# A Nanobody Interface on a Sigma-70 Region 2 Domain Protein

The target is the Sigma-70 region 2 domain protein from Granulicella tundricola.

Target sequence: MSTAGVFAQSDAILFARVQAGDEKVMGLLYDLYSSVVYSIALAVVSSTDNAEDVLHETFMQLWREPTSFALRDGSLKASLATSTFRRAVQVRDKYQAAAFTASKNKEETL

Starting nanobody sequence: QVQLQESGGGLVQAGGSLRLSCAASGSLGEDAVPGWYRQAPGKQREFVAISHGELSAYAGSVKGRFTISRDNAKNTVYLQMNSLEPEDTAVYYCNVQQNLKRYWGQGTQVTVSA

Backbone model:
Amino acid sequence: MSTAGVFAQSDAILFARVQAGDEKVMGLLYDLYSSVVYSIALAVVSSTDNAEDVLHETFMQLWREPTSFALRDGSLKASLATSTFRRAVQVRDKYQAAAFTASKNKEETL
Amino acid sequence: QVQLQESGGGLVQAGGSLRLSCAASGSLGEDAVPGWYRQAPGKQREFVAISHGELSAYAGSVKGRFTISRDNAKNTVYLQMNSLEPEDTAVYYCNVQQNLKRYWGQGTQVTVSA
């Protein structure tokens, strides 16, 4: 028996509580899922600072815009993981673009 | 805990295809983030592809030509490489991050001749 199986029904209830504005549920969700969210973010961005930003922004988005999430096969964990991966990719792509632009500007100003 | 072994590298003509395989000895969970990186002679290791679930992302230089995939029943990650170019010549490394740990394979050589 896995811990994920025990919380599958709980994910639907917890998500409904977020949608109802229950602030206490955010602490529960953070305790449950922040490690998985952080691990995914870190895999993509490789920077602890950027991974922490992705972690916090993912949970802030859940709180402020819960309608932007959907349960995937009844799992809020899966939805958070997917959102994390997308955000982390956007952050990584932004740093790649910024590094390239900064290099070109340096050459032009010298 | 997780050991990774790449295979499928070799010599191929430009325009050809190869499929790399990465067999994992330990269980890859649904939270695993598998990826592929490469290192050409005299260069730093660079990102090629990464995935989670149904989602994937690629380095710009390989997008549209390379596809990462996973077979959970076999604990195996794949990199399908099409339309290969000489600039793709490198040692390719499988990587998986899971449970805040990052695991690397030993690498497999891919050589693309003109």

Every structure and outcome below is computed by a structure prediction model, not measured, and real binding may differ.

## A to V at position 57

Problem: In the starting nanobody, A57 sits in CDR2 and packs against the target's V89. The change is A to V at position 57, which keeps the side chain nonpolar but makes it larger. What happens to the interface?

Solution: The modelled interface deteriorates sharply, and the starting design remains the best design so far. The model no longer settles on a binding arrangement it trusts, so no new contacts can be read. The added bulk is probably hard to fit beside V89.

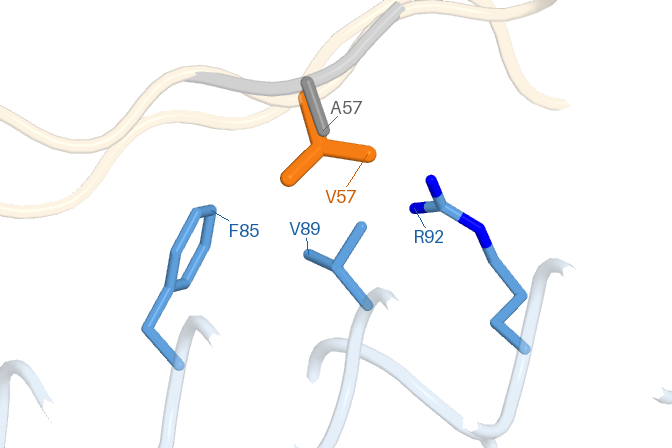
A to V at position 57, laid onto the earlier design's pose, with the old side chain gray, the new one orange and target residues F85, V89 and R92 blue. Throughout, dashed lines are the polar contacts of just the one model drawn; the discussion ignores those that don't recur across predictions.

## S to D at position 51

Problem: S51, also in CDR2, makes only slight contact with the target's F85. The change is S to D at position 51, replacing a small neutral side chain with a negatively charged one. Can a residue this peripheral matter?

Solution: It can: this variant comes out far behind in the prediction, and the starting design is kept. Again there is no reliable placement from which to read contacts. A likely reason is that a negative charge is poorly suited to a spot beside the nonpolar ring of F85.

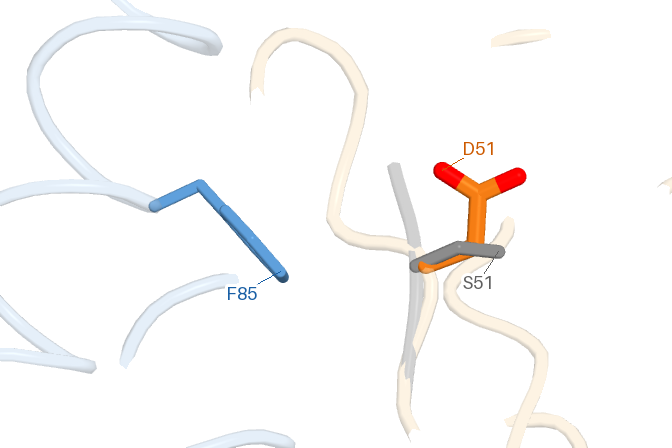
S to D at position 51, laid onto the earlier design's pose, with target residue F85.

## A to S at position 57

Problem: Back to position 57, where the binder's A57 packs against the target's V89. This time the change is A to S, which adds a polar group and very little size. Does the interface respond as it did to valine?

Solution: No, this variant comes out ahead in the prediction and becomes the best design so far. S57 still packs against V89 and gains a hydrogen bond with the target's R92. Serine is probably small enough to fit here and polar enough to use the neighbouring arginine, which valine could not do.

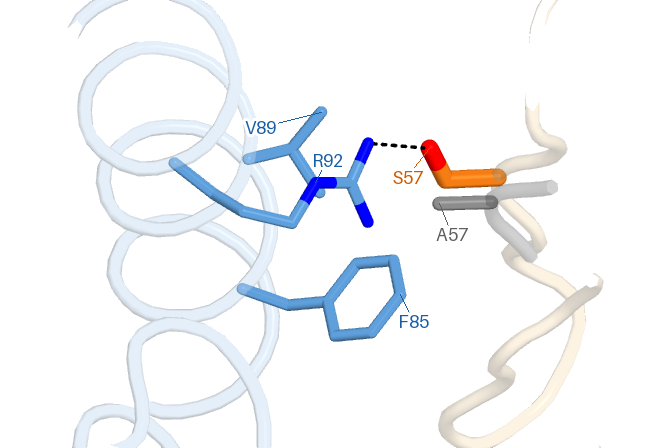
A to S at position 57, with target residues F85, V89 and R92.

## L to T at position 55

Problem: With S57 carried forward, attention moves to L55 in CDR2, which packs against T82, F85 and R86 of the target. The change is L to T at position 55, giving a shorter, more polar side chain. Is the contact with the target preserved?

Solution: Only in part, and the modelled interface deteriorates greatly, so L55 stays. T55 keeps F85 but loses T82 and R86. Elsewhere, the salt bridge between the binder's E30 and the target's K77 disappears. The smaller threonine probably covers too little of this nonpolar surface.

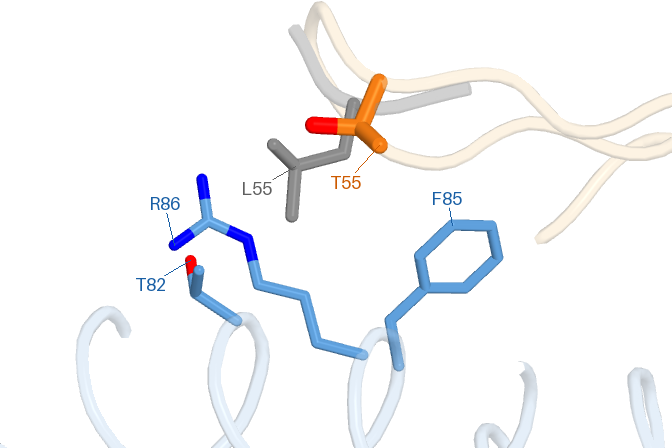
L to T at position 55, with target residues T82, F85 and R86.

## Q to N at position 98

Problem: Q98 lies in CDR3 and only grazes the target's S39. The change is Q to N at position 98, which shortens the side chain while keeping its amide. Should this register?

Solution: Hardly: the prediction is about level with the best design so far, which is retained. N98 touches S39 as lightly as Q98 did, although the backbone of the neighbouring binder residue N99 gains a hydrogen bond to S39. The two side chains are chemically alike and neither does much here, which probably explains the small effect.

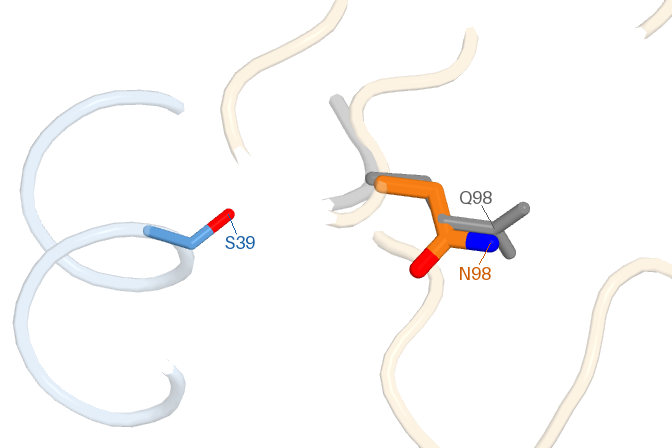
Q to N at position 98, with target residue S39.

## L to M at position 100

Problem: L100, in CDR3, packs against the target's Y38 and S39, and its backbone hydrogen-bonds to S39. The change is L to M at position 100, one nonpolar side chain for another of similar size. Is leucine itself required?

Solution: Apparently not, since the variant is predicted to perform about equally, though it does not replace the best design so far. M100 keeps every contact L100 made, including the backbone hydrogen bond. The salt bridge from the binder's E30 to the target's K77 is lost, without a clear cost. Similar size and polarity likely make the two interchangeable.

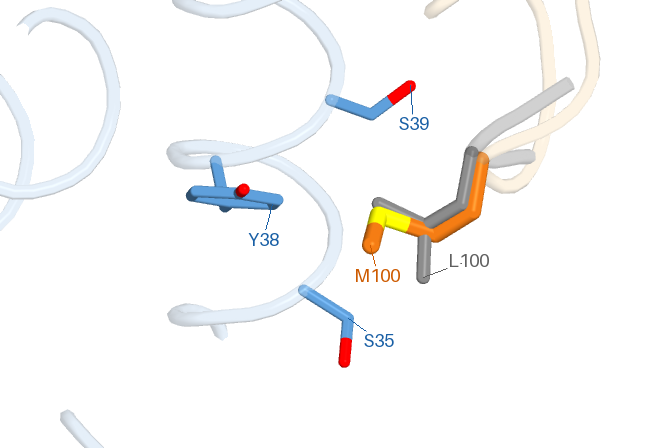
L to M at position 100, with target residues S35, Y38 and S39.

## V to I at position 33

Problem: V33 in CDR1 packs against I40 and A43 of the target. The change is V to I at position 33, which is just as nonpolar and slightly larger. Does more hydrophobic surface help?

Solution: The variant comes out behind in the prediction, and V33 is kept. I33 still packs against I40 and A43, but three contacts vanish elsewhere: E30's salt bridge with K77, D31's packing on V36, and the backbone hydrogen bond from L100 to S39. The extra size may be awkward to accommodate here.

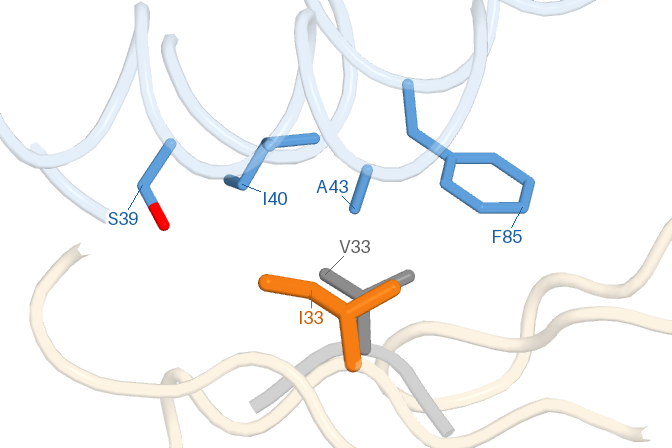
V to I at position 33, with target residues S39, I40, A43 and F85.

## I to R at position 50

Problem: In the best design so far, I50 of CDR2 packs against the target's A43, V44 and F85. The change is I to R at position 50, exchanging a nonpolar side chain for a long, positively charged one. Can this part of the target take it?

Solution: The prediction says no, by a wide margin, and I50 remains. The model finds no dependable arrangement for the pair. A charge set among the nonpolar side chains of A43, V44 and F85 is probably unfavourable.

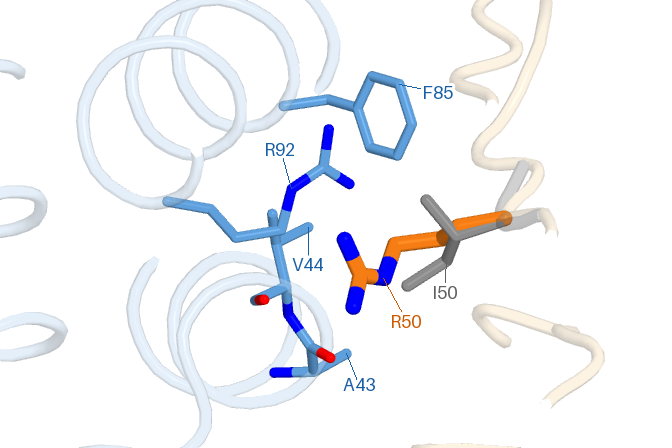
I to R at position 50, laid onto the earlier design's pose, with target residues A43, V44, F85 and R92.

## S to G at position 56

Problem: S56, in CDR2, has only a marginal contact with the target's F85. The change is S to G at position 56, which removes the side chain altogether. How much could be lost?

Solution: A great deal: the modelled interface deteriorates severely, and S56 is retained. The predicted placement becomes untrustworthy. So slight a contact with F85 does not explain an effect this large, and the cause is left open.

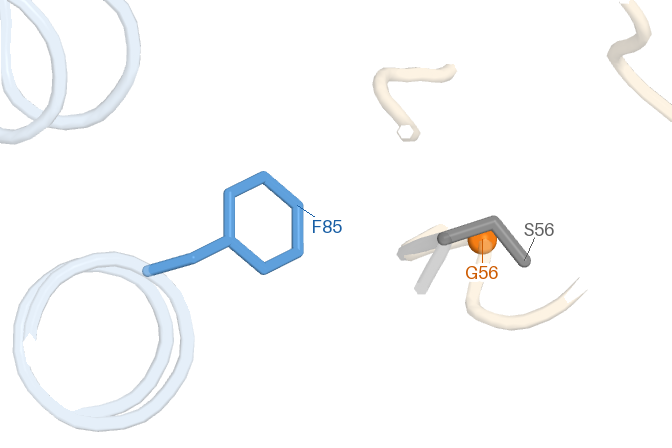
S to G at position 56, laid onto the earlier design's pose, with target residue F85.

## D to G at position 31

Problem: D31 in CDR1 does two things: it packs against the target's V36 and forms a salt bridge with the target's K77. The change is D to G at position 31, removing both charge and side chain. Does the interface depend on them?

Solution: To a clear degree, yes. The variant comes out behind in the prediction, so D31 stays. G31 makes only faint contact with the target's V36 and I40, and the salt bridge is gone. Losing a negative charge opposite a positively charged lysine is the likely reason.

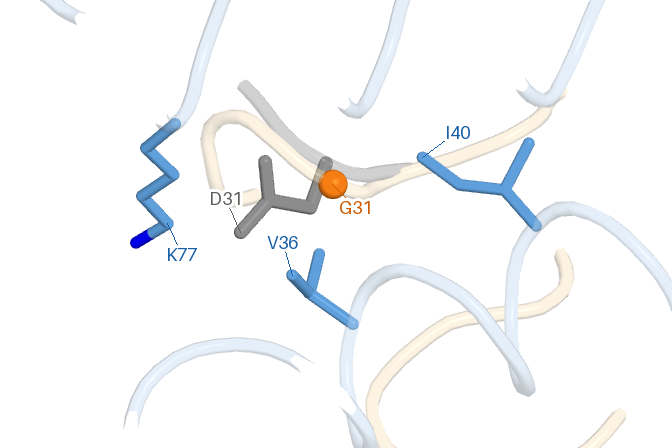
D to G at position 31, with target residues V36, I40 and K77.

## Q to M at position 97

Problem: Q97 in CDR3 packs against the target's A43, and its side chain hydrogen-bonds to the backbone of S39. The change is Q to M at position 97, which gives up that hydrogen bond for a nonpolar side chain. Is the exchange worthwhile?

Solution: In the prediction it is: the modelled interface improves, and this variant, carrying both S57 and M97, is now the best design so far. M97 packs against L42 and A43 of the target. Nonpolar contact with these two residues probably outweighs the lost hydrogen bond.

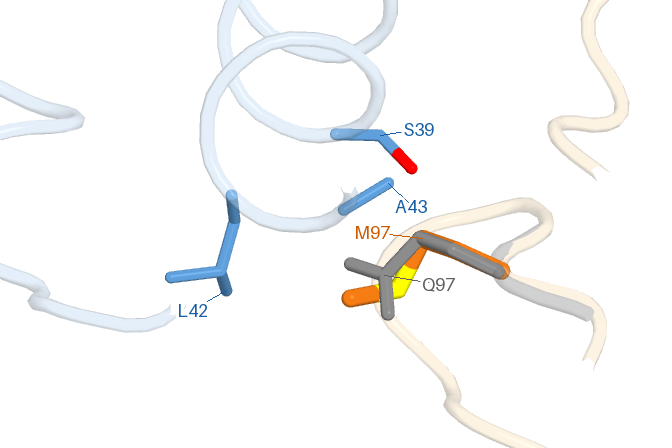
Q to M at position 97, with target residues S39, L42 and A43.

## I to W at position 50

Problem: I50 packs against the target's A43, V44 and F85. Here the change is I to W at position 50, which avoids charge but brings in a much larger aromatic side chain. Is being largely nonpolar enough?

Solution: It is not. The variant falls far behind in the prediction, and I50 is kept. No trustworthy arrangement emerges, so its contacts are unknown. Tryptophan is probably too bulky for the space isoleucine occupies.

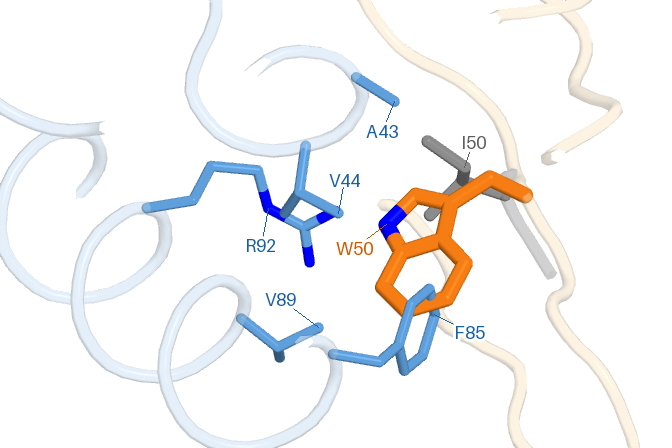
I to W at position 50, laid onto the earlier design's pose, with target residues A43, V44, F85, V89 and R92.

## R to E at position 102

Problem: The side chain of R102, in CDR3, hydrogen-bonds to the backbone of the target's L42 and A43. The change is R to E at position 102, turning a positive charge into a negative one. Can glutamate take over?

Solution: Evidently not in the model: the interface deteriorates drastically, and R102 remains. The predicted pose cannot be relied on. With its shorter side chain and opposite charge, glutamate is probably unable to replace arginine's hydrogen bonds.

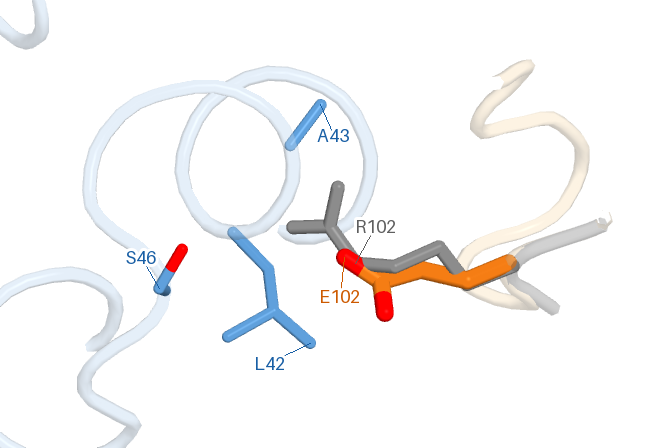
R to E at position 102, laid onto the earlier design's pose, with target residues L42, A43 and S46.

## S to Y at position 56

Problem: S56 still lies at the margin, lightly touching the target's F85. The change is S to Y at position 56, adding a large aromatic side chain. Does the new ring find a partner?

Solution: Not noticeably. The prediction is practically unchanged, and the best design so far keeps S56. Y56 touches F85 no more than serine did, so the added size and aromaticity seem to go largely unused.

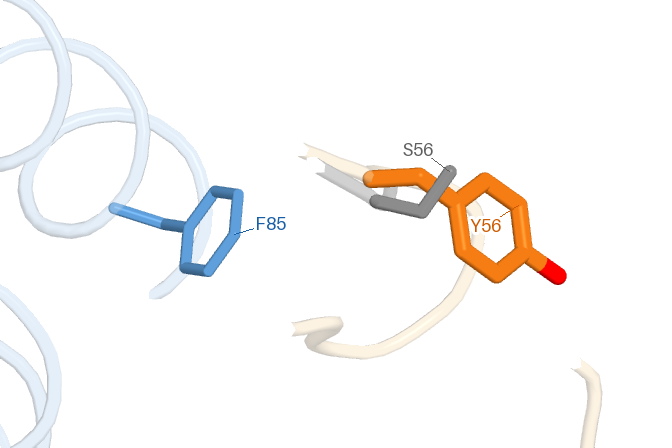
S to Y at position 56, with target residue F85.

## V to I at position 33, now alongside M97

Problem: V33 packs against the target's I40 and A43, as before, but M97 is now present in CDR3. The change is again V to I at position 33. Does the new setting alter the answer?

Solution: It does not; the variant again comes out behind, and V33 stays. Yet the contacts grow: I33 reaches S39 as well as I40 and A43, H52 packs against I40, and S57 packs against F85. These gains do not explain the poorer result. Isoleucine's extra size may still fit badly.

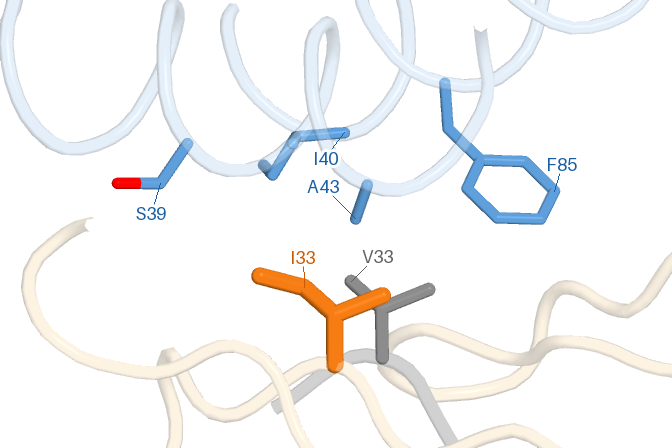
V to I at position 33 in the design carrying M97, with target residues S39, I40, A43 and F85.

## N to Y at position 99

Problem: N99 in CDR3 lightly touches the target's S39. The change is N to Y at position 99, a far larger, aromatic side chain. Does it build a stronger contact?

Solution: The outcome is essentially a tie, and N99 is retained. Y99 meets S39 just as lightly, which fits the lack of any clear effect.

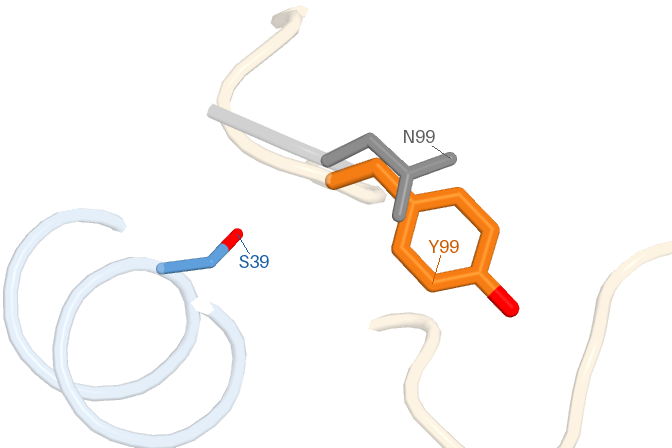
N to Y at position 99, with target residue S39.

## The final design

The overall best is the starting nanobody with two changes, A to S at position 57 and Q to M at position 97. It comes out far ahead of the start in the prediction.

Final nanobody sequence: QVQLQESGGGLVQAGGSLRLSCAASGSLGEDAVPGWYRQAPGKQREFVAISHGELSSYAGSVKGRFTISRDNAKNTVYLQMNSLEPEDTAVYYCNVMQNLKRYWGQGTQVTVSA

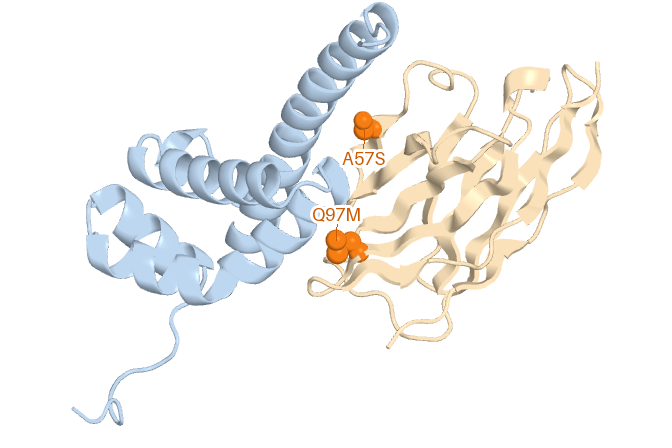
The whole final complex, with the target pale blue, the binder pale orange and the side chains that differ from the start shown as orange spheres.

## What this target wants from a binder

The predictions favor a nonpolar centre with selected polar contacts around it. Position 50 needs a medium-sized nonpolar side chain against the target's A43, V44 and F85; arginine and tryptophan both fare badly. Position 55 favors leucine over threonine, and position 33 favors valine over isoleucine. At position 97, methionine suits L42 and A43 better than glutamine does, while position 100 accepts leucine or methionine.

Polar groups help where they have a partner. Small, polar serine at position 57 can meet R92, D31 pairs with K77, and R102 reaches the backbone of L42 and A43. E30's salt bridge with K77 looks less essential: it is absent from the final model.

Light contact is no guarantee of tolerance. The single changes tried at positions 98 and 99 matter little, but aspartate at position 51 and glycine at position 56 are best avoided, even though tyrosine is tolerated at 56. F47 and H52 also touch the target, at R92 and at A81 and F85, but neither was varied, so their importance remains untested.